# Nanobody variants against a Lactococcus DUF1125 domain-containing protein

The target is a DUF1125 domain-containing protein from Lactococcus: MTVESLLKKLDAGINIILKDTHDRTLINFIYRGHTEMFDSAFLNREVNIFRTNCSGTVIVNLEDTKND

The starting nanobody, numbered sequentially along its chain: QVQLQESGGGLVQPGGSLRLSCAASGFTGRGLYMSWVRQAPGEGREWVSRIDLSSGTTFYADSVKGRFTIARDNVKNTLYLLMDSLKSDDTAVYYCARFALDLSTGRYYLYWGQGTQVTVSS

Predicted structure:
């Protein structure tokens, strides 16, 4: 699934952390219910796994980009 | 440090016009999109318009199409929102946002301004 597809299933107001394959933070933001401010390259990134922590933050580990 | 400062809000009658400005300074990384987002009292934020900083392509929410125009001046590093045919439903705080990618770290950044109030009342 893509980042866009995941975000569209979430309620506004949720804190989201996206991480790369090395568990480094790529972005930390509050999802406001809209994806239109992000570009397609960001939104089309593939989700590897995601989970919630005890604070309700959605933590997402992304797959590597395919352009090796 | 990246800063976004909105200005140009105020009180206007229905059918009136305003131009909002967002002065941007301290850029790091590659700017991807800039957007206008608004928040009416007691509501969540509503995306209004965006511009692709590389292509200049513009997009608008259906609620503002034909009435609002997003534009930028790269020399002044300023984003504009030209609002025509204003309605009471347009009353909100208007925020400027910038989405960027730091190519050296691969990190994304979403920056927000502090907002400017637009009030449309008869």
């Amino acid at each position: 699934m893509t980042v866009e597809s995941l975000l569209k299933k979430l309620d506004a107001g949720i804190n989201i952390i996206l991480k790369d394959t090395h568990d480094r933070t790529l972005i930390n933001f509050i999802y406001r219910g809209h994806t239109e401010m992000f570009d397609s390259a960001f939104l089309n990134r593939e989700v590897n796994i995601f989970r919630t922590n005890c604070s309700g933050t959605v933590i997402v580990n992304l797959e590597d980009t395919k352009n090796d | 440090q990246v800063q976004l400062q909105e200005s140009g809000g105020g009180l206007v009658q229905p059918g009136g016009s305003l131009r909002l400005s967002c002065a941007a300074s301290g850029f790091t990384g590659r700017g991807l999109y800039m957007s206008w987002v608004r928040q009416a009292p007691g509501e969540g934020r509503e995306w209004v318009s965006r511009i692709d900083l590389s292509s200049g392509t513009t997009f608008y929410a259906d609620s503002v199409k034909g009435r609002f125009t997003i534009a930028r001046d790269n020399v002044k590093n300023t984003l504009y929102l030209l609002m025509d045919s204003l309605k009471s439903d347009d009353t909100a705080v208007y925020y400027c946002a910038r989405f960027a990618l730091d190519l050296s770290t691969g990190r994304y950044y979403l920056y927000w301004g502090q907002g400017t109030q637009v009030t449309v009342s008869s």

Every structure and outcome here is computed, so the verdicts reflect predicted interfaces and not measured affinities.

## Round 1

Q: What happens if the binder takes two changes together, Tyr33 to Ile in CDR1 and Tyr108 to Met in CDR3?

A: The variant scores far below the starting design, which remains the template, the design that each new change builds on. In the template, Tyr33 rests against target Met37, Phe38 and Asp39, while Tyr108 lies on target Ile27 and Phe42 and forms a backbone-to-backbone hydrogen bond with Leu26. The variant cannot be placed reliably on the target. Losing aromatic surface is a plausible cause, but either change could be responsible.

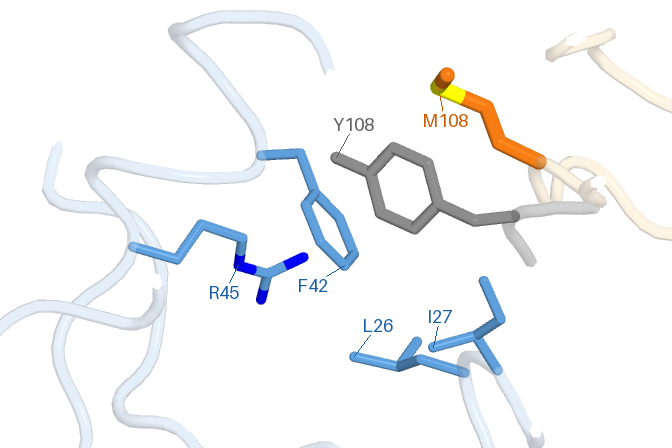
Tyr108 to Met, overlaid on the template's pose near target Leu26, Ile27, Phe42 and Arg45, with the old side chain gray, the new one orange and target residues blue. These views use one predicted model apiece and draw its polar contacts as dashes; the text counts only contacts that most of the models share.

## Round 2

Q: How does the binder fare with Ser35 to Thr in CDR1 and Arg107 to Thr in CDR3?

A: It is far less likely to bind, by the model, and the template stands. Ser35 only grazes target Met37, whereas Arg107 hydrogen-bonds to the backbone of target Thr25. Threonine may be too short to keep that bond, but the variant has no dependable pose in which to check.

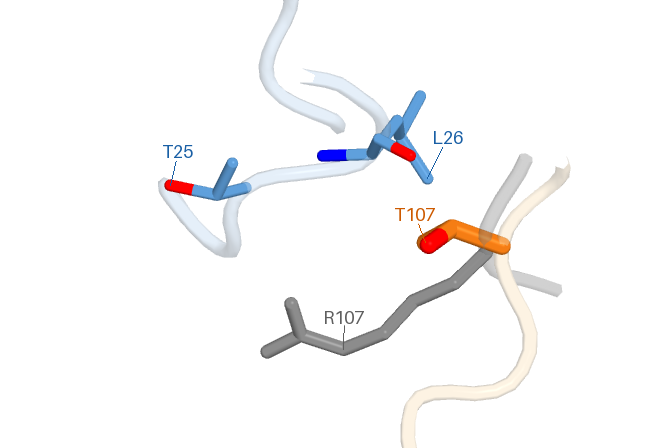
Arg107 to Thr, overlaid on the template's pose beside target Thr25 and Leu26.

## Round 3

Q: Suppose CDR3 receives both Phe99 to Met and Arg107 to Leu. What follows?

A: The pair is predicted to be strongly deleterious and is dropped. Phe99 normally nestles against target Phe38 and Phe42. Methionine has no ring to offer that aromatic cluster, and a leucine side chain cannot replace the hydrogen bond from Arg107 to target Thr25. No convincing pose emerges, and the two effects cannot be separated.

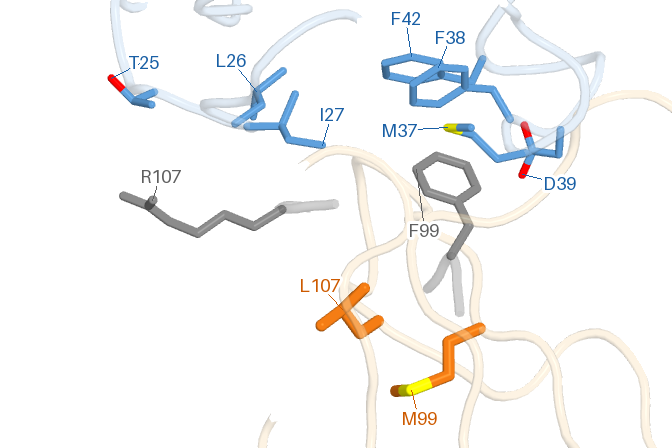
Phe99 to Met and Arg107 to Leu, with target residues including Thr25, Leu26, Phe38 and Phe42.

## Round 4

Q: What does Leu110 to Phe in CDR3 do on its own?

A: Predicted affinity decreases sharply, so leucine stays. Leu110 sits against target Met37 and Phe38, and with phenylalanine there the model finds no trustworthy placement for the binder. Although both side chains are hydrophobic, the larger, rigid ring may not fit the space that leucine occupies.

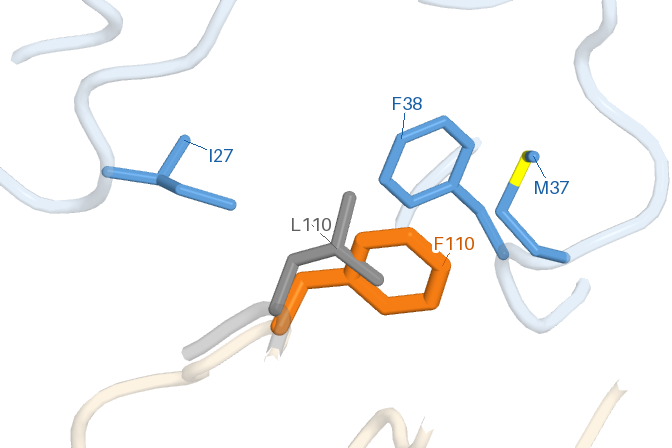
Leu110 to Phe, overlaid on the template's pose near target Ile27, Met37 and Phe38.

## Round 5

Q: Back in CDR1, what is the effect of Tyr33 to Ala?

A: The change is predicted to be beneficial, and this variant becomes the template. Where tyrosine touches target Met37, Phe38 and Asp39, alanine reaches only Asp39, but other contacts appear. Binder Val37 and Arg50 now meet target Met37, and Arg50 gains a hydrogen bond to the backbone of Phe38. Binder Arg45 loses its contact with the like-charged target Arg32, and binder Leu110 comes off target Phe38. Removing the ring seems to let the neighboring residues settle more favorably.

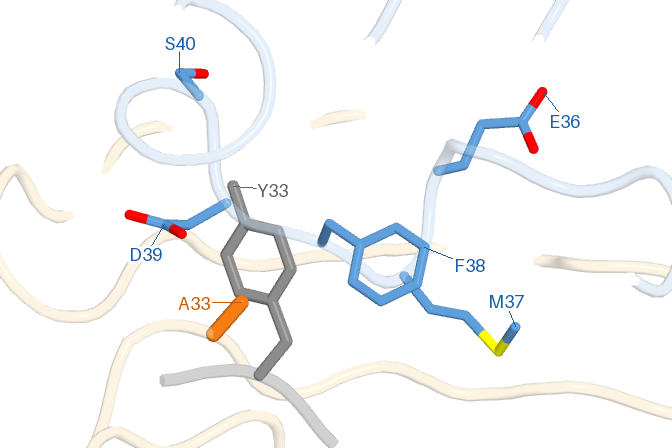
Tyr33 to Ala beside the target stretch from Glu36 to Ser40.

## Round 6

Q: What if Ala33 to Tyr in CDR1 is combined with Arg107 to Tyr in CDR3?

A: This scores far below the template and is set aside. In the template, Ala33 contacts target Asp39, and Arg107 only brushes target Thr25 and Leu26. The variant has no reliable pose. Restoring Tyr33 undoes round 5, yet the starting design does find a pose with that tyrosine. Its only difference from this variant is at position 107, which suggests that a ring there is a further liability.

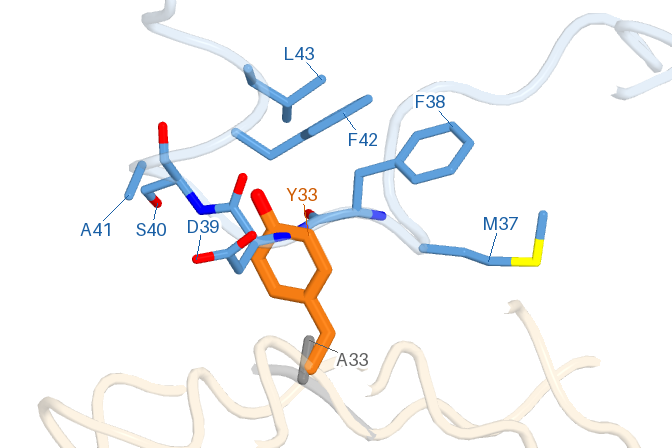
Ala33 to Tyr, overlaid on the template's pose along target Met37 to Leu43.

## Round 7

Q: Asp52 to Arg reverses a charge in CDR2. Which way does the prediction move?

A: Predicted affinity decreases greatly, and Asp52 is retained. The aspartate lies against target Asp39 and hydrogen-bonds to both the backbone and side chain of Ser40, whereas arginine hardly meets Ser40. Binder Ala33 also loses target Asp39, binder Arg50 loses its hold on target Phe38, and binder Arg45 returns to the like-charged target Arg32. A positive charge near Asp39 might look attractive, but a short hydrogen-bond acceptor for Ser40 appears to matter more.

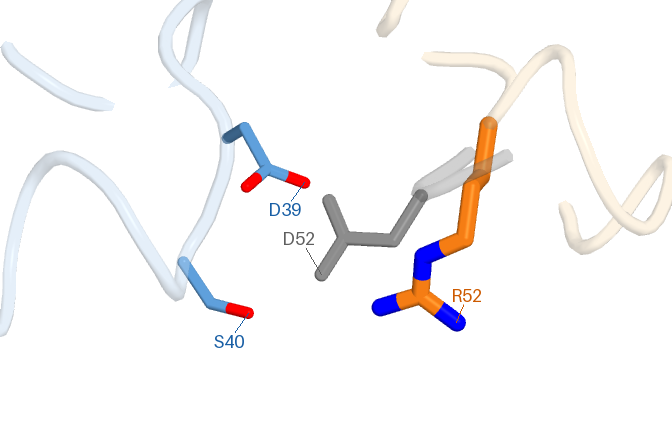
Asp52 to Arg with target Asp39 and Ser40.

## Round 8

Q: What comes of Gly106 to Arg in CDR3?

A: The binder is more likely to bind, by the model, and Arg106 joins the template. Glycine makes only glancing contact with target Leu26, while arginine extends to lie against target Arg24. That brings two positive charges close, so this pairing offers no electrostatic explanation. The added contact surface may outweigh the repulsion, or replacing glycine may steady the loop.

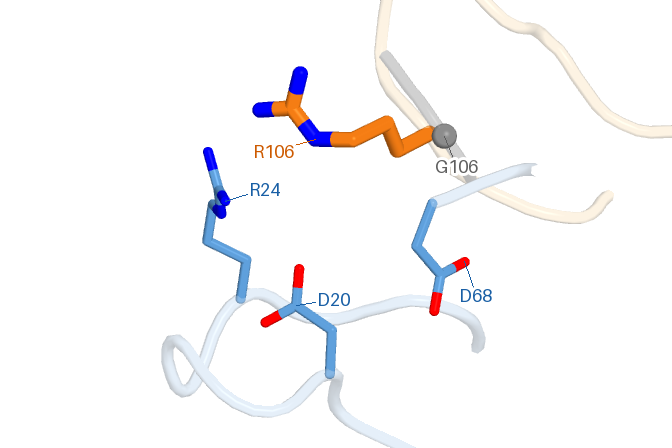
Gly106 to Arg with target Asp20, Arg24 and Asp68.

## Round 9

Q: How does Phe99 to Leu in CDR3 compare with the template?

A: It scores far below, so phenylalanine stays. The ring spans target Phe38, Asp39 and Phe42, but leucine keeps only Phe38. The smaller side chain probably leaves part of this aromatic patch uncovered.

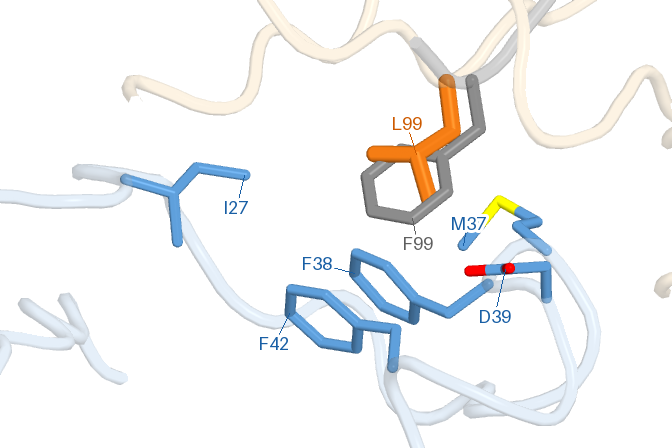
Phe99 to Leu with target Ile27, Met37, Phe38, Asp39 and Phe42.

## Round 10

Q: And if Phe99 to Leu comes with another CDR3 change, Leu103 to Tyr?

A: The combination is predicted to be strongly deleterious, leaving the template unchanged. Leu99 again reaches only target Phe38, and binder position 103 makes no lasting contact as either leucine or tyrosine. Round 9 shows that Leu99 alone is enough for a large loss, and Tyr103 does not rescue it.

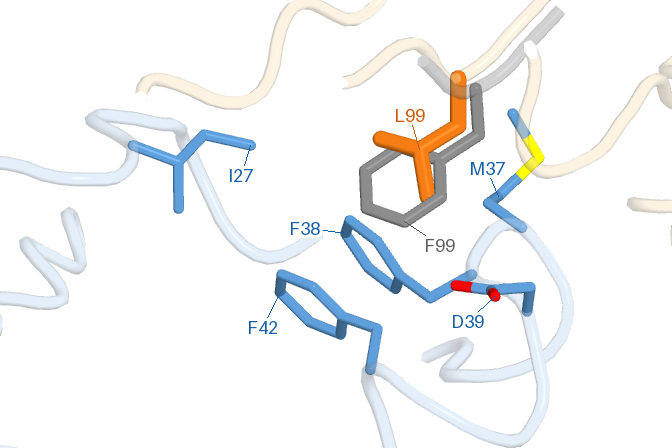
Phe99 to Leu in the double variant, near target Phe38, Asp39 and Phe42.

## Round 11

Q: What about Phe99 to Met, this time by itself?

A: By the model, the variant is much less likely to bind, and Phe99 remains. Methionine touches target Phe38, Asp39 and Phe42 just as phenylalanine does, so the contacts alone do not explain the drop. Taken with the leucine result, it suggests that this site favors a flat, rigid aromatic ring over other hydrophobic shapes.

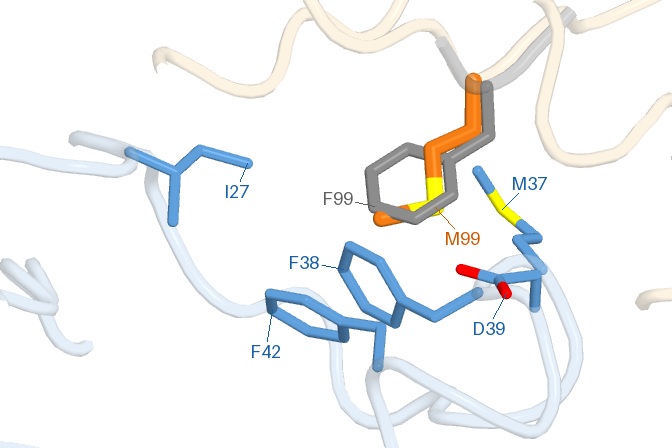
Phe99 to Met among target Ile27, Met37, Phe38, Asp39 and Phe42.

## Round 12

Q: Leu32 to Ile swaps one isomer for another in CDR1. What is the result?

A: Predicted affinity decreases steeply, and the template keeps leucine. Both isomers touch target Asp39, so the differences lie elsewhere. Binder Ala33 and Asp52 lose contact with Asp39, and Asp52 loses its hydrogen bond to the side chain of target Ser40, while binder Trp47 gains contact with target His34. Isoleucine branches closer to the backbone, which may nudge the neighboring residues out of position.

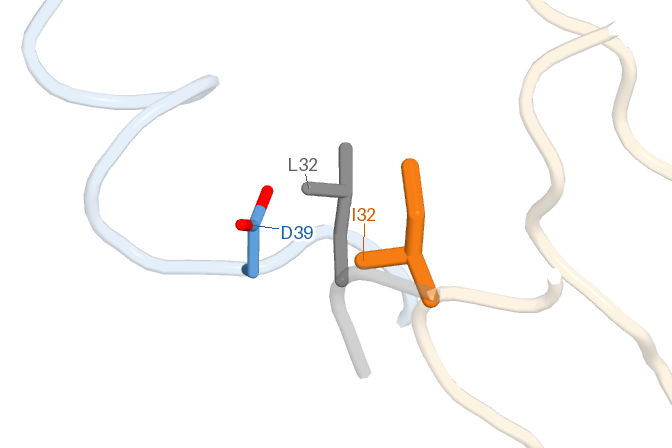
Leu32 to Ile next to target Asp39.

## Round 13

Q: What do Arg106 to Glu and Arg107 to Lys do together in CDR3?

A: The pair scores below the template and is not kept. Glu106 turns the like-charge contact with target Arg24 into a salt bridge, but it also comes near the negative target Asp20. Arg107 rests on target Thr25, whereas Lys107 only skims Thr25 and Leu26. The new repulsion, the looser contact or both may outweigh the salt bridge.

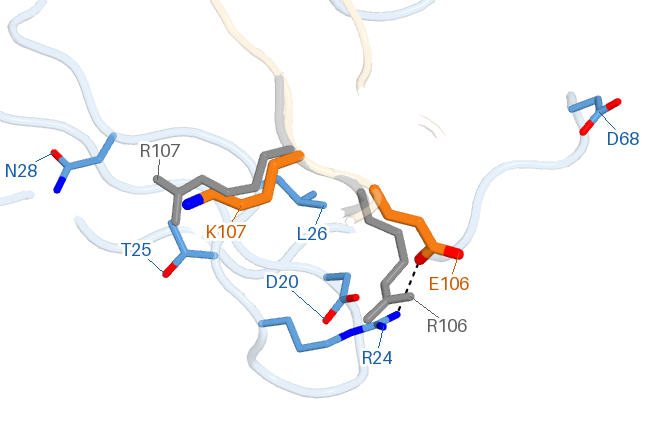
Arg106 to Glu and Arg107 to Lys, with target residues including Asp20, Arg24, Thr25 and Leu26.

## Round 14

Q: Now take Ala33 to Ser in CDR1 with Leu101 to Trp in CDR3. How does the design respond?

A: Predicted affinity increases, and both changes enter the template. Ser33 keeps the contact with target Asp39 and adds a hydrogen bond to the backbone of Met37. Leu101 scarcely reaches target Asn67, whereas Trp101 lies against target Leu26. A small polar group suits an exposed backbone, and a broad ring suits a leucine, so either change or both could account for the gain.

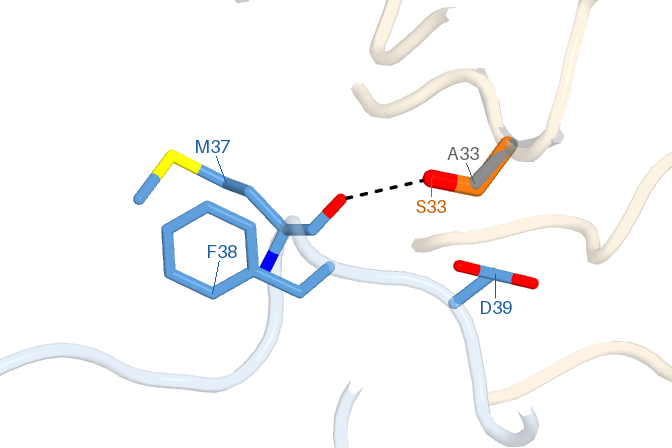
Ala33 to Ser with target Met37, Phe38 and Asp39.

## Round 15

Q: Where does Arg50 to Lys in CDR2 leave the binder?

A: It is less likely to bind, by the model, so Arg50 stays. Arginine hydrogen-bonds to target Ser40 and the backbones of Glu36 and Phe38, while lying along Met37, Phe38 and Asp39. Lysine keeps the backbone bonds but loses Ser40, and its packing moves to Glu36 and Met37. Binder Ser33 and Asp52 also come away from target Asp39, and Asp52 loses its bond to the Ser40 backbone, although binder Arg106 gains one to the backbone of target Asp68. The broad guanidinium group seems to organize this region in a way that charge alone cannot.

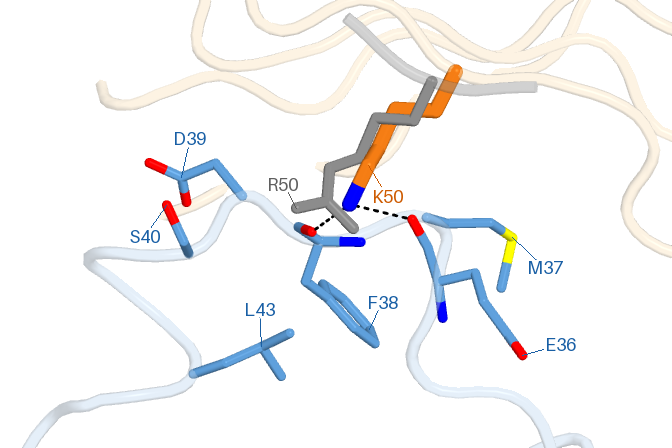
Arg50 to Lys with target Glu36 to Ser40 and Leu43.

## Round 16

Q: What does the model make of Leu110 to Trp in CDR3?

A: The change is predicted to be deleterious and is left behind. In this template Leu110 has only faint contact with target Met37. Tryptophan presses on target Phe38 and Phe42, but the binder adopts a different pose. As with phenylalanine in round 4, a large ring here may be incompatible with the original arrangement.

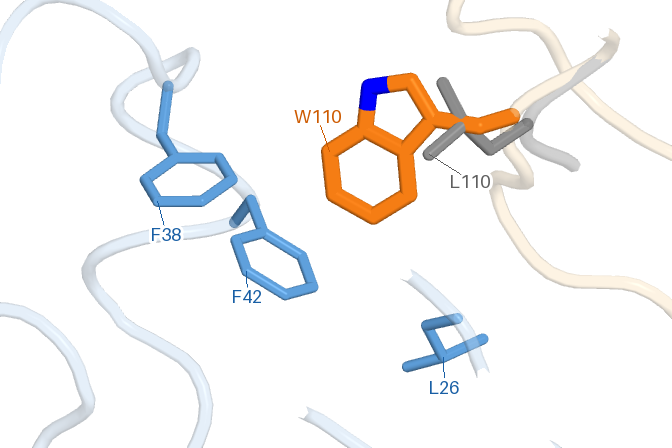
Leu110 to Trp near target Leu26, Phe38 and Phe42, with the template overlaid on the variant's pose.

## Round 17

Q: How do Ser33 to Met in CDR1 and Arg106 to Ala in CDR3 turn out?

A: They score far below the template, and neither is carried forward. Met33 touches target Met37 and Asp39 but lacks serine's hydrogen bond to the Met37 backbone. Ala106 gives up the approach to target Arg24 and only grazes Thr25 and Leu26. The pose shifts, and binder Arg50 loses its packing against target Met37 and Phe38 and its bond to the Phe38 backbone. These include the contacts Arg50 gains in round 5, which hints at crowding from position 33, though Ala106 may contribute.

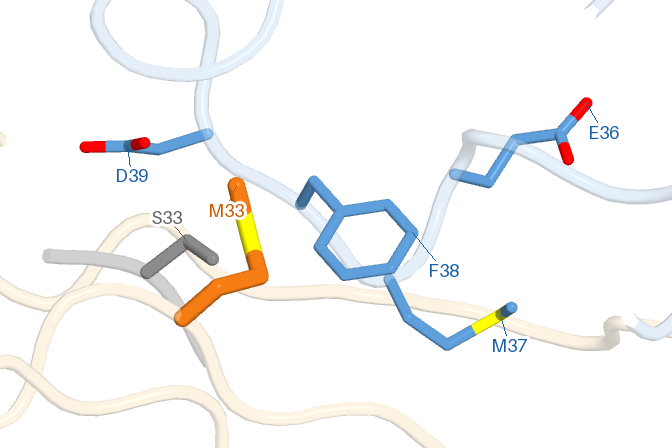
Ser33 to Met with target Glu36, Met37, Phe38 and Asp39.

## Round 18

Q: What is the verdict on Ser35 to Ile in CDR1?

A: Predicted affinity decreases, and serine is retained. Ser35 lightly touches target Glu36 and Met37, while isoleucine makes fuller contact with Met37. Binder Ser33 gains a bond to the backbone of target Asp39, but binder Val37 loses target Met37 and binder Arg50 loses its bond to target Ser40. The added bulk appears to win its contact at its neighbors' expense.

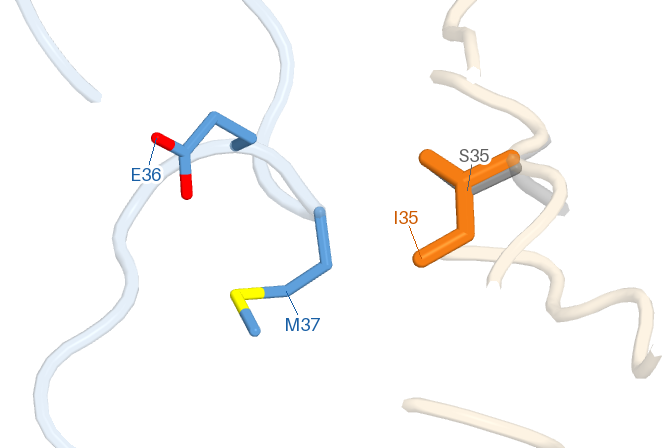
Ser35 to Ile beside target Glu36 and Met37.

## Round 19

Q: What happens with Phe59 to Tyr in CDR2 and Trp101 to His in CDR3?

A: The variant scores below the template, which stands. Phe59 hardly reaches target Ser40, and tyrosine adds a hydrogen bond to it. His101, however, has no stable contact in place of tryptophan's with target Leu26. Binder Arg107 also loses Leu26, and binder Asp52 loses its bond to the Ser40 backbone. Uncovering Leu26 or disturbing the bonds around Ser40 could each explain the result.

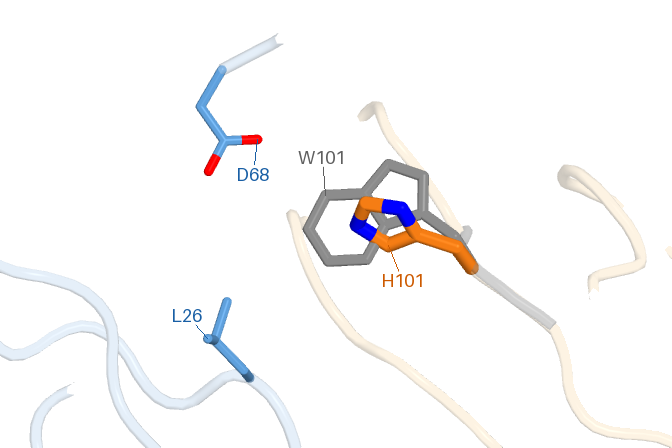
Trp101 to His with target Leu26 and Asp68.

## The best design and what the target favors

The best design is the template from round 14: QVQLQESGGGLVQPGGSLRLSCAASGFTGRGLSMSWVRQAPGEGREWVSRIDLSSGTTFYADSVKGRFTIARDNVKNTLYLLMDSLKSDDTAVYYCARFAWDLSTRRYYLYWGQGTQVTVSS

It differs from the start by Tyr33 to Ser, Leu101 to Trp and Gly106 to Arg. It scores far above the starting design, and its interface is predicted with confidence.

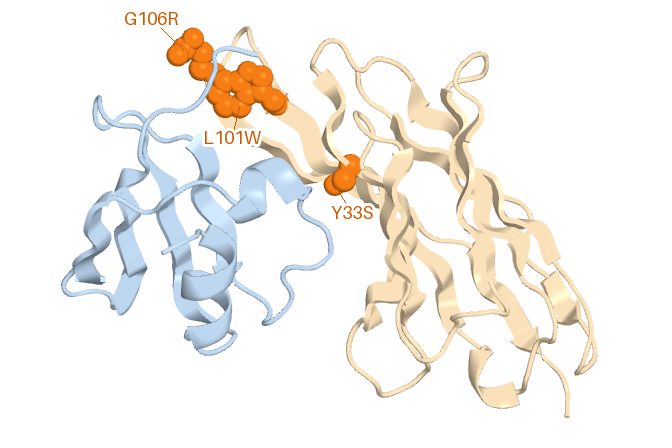
The whole final complex, with the target pale blue, the binder pale orange and the side chains that differ from the start as orange spheres.

The predictions favor a closely fitted polar network along target Glu36 to Ser40. On the binder, this means arginine at 50 to bond with the target backbone and Ser40, aspartate at 52 to accept hydrogen bonds from Ser40, and a small residue such as serine or alanine at 33. Leucine at 32 and serine at 35 appear to leave that network undisturbed.

They also favor aromatic cover for the target's hydrophobic residues. Binder Phe99 meets target Phe38 and Phe42, and binder Trp101 lies on target Leu26. Binder Tyr108 covers target Leu26, Ile27 and Phe42 while hydrogen-bonding to the Leu26 backbone and target Arg45. From the framework, Val37 and Trp112 rest on target Met37, and Trp47 on target Glu36. Arginines are preferred at binder positions 106 and 107, beside target Arg24 and Leu26, although the evidence for 101, 107 and 108 comes from paired changes.

The predictions disfavor bulk at binder positions 33 and 35, large rings at 110, a charge reversal at 52 and loss of the ring at 99. Even mild-looking swaps, such as isoleucine at 32 or lysine at 50, score lower. A new contact seems worth adding only when the network around target Met37 to Ser40 stays intact.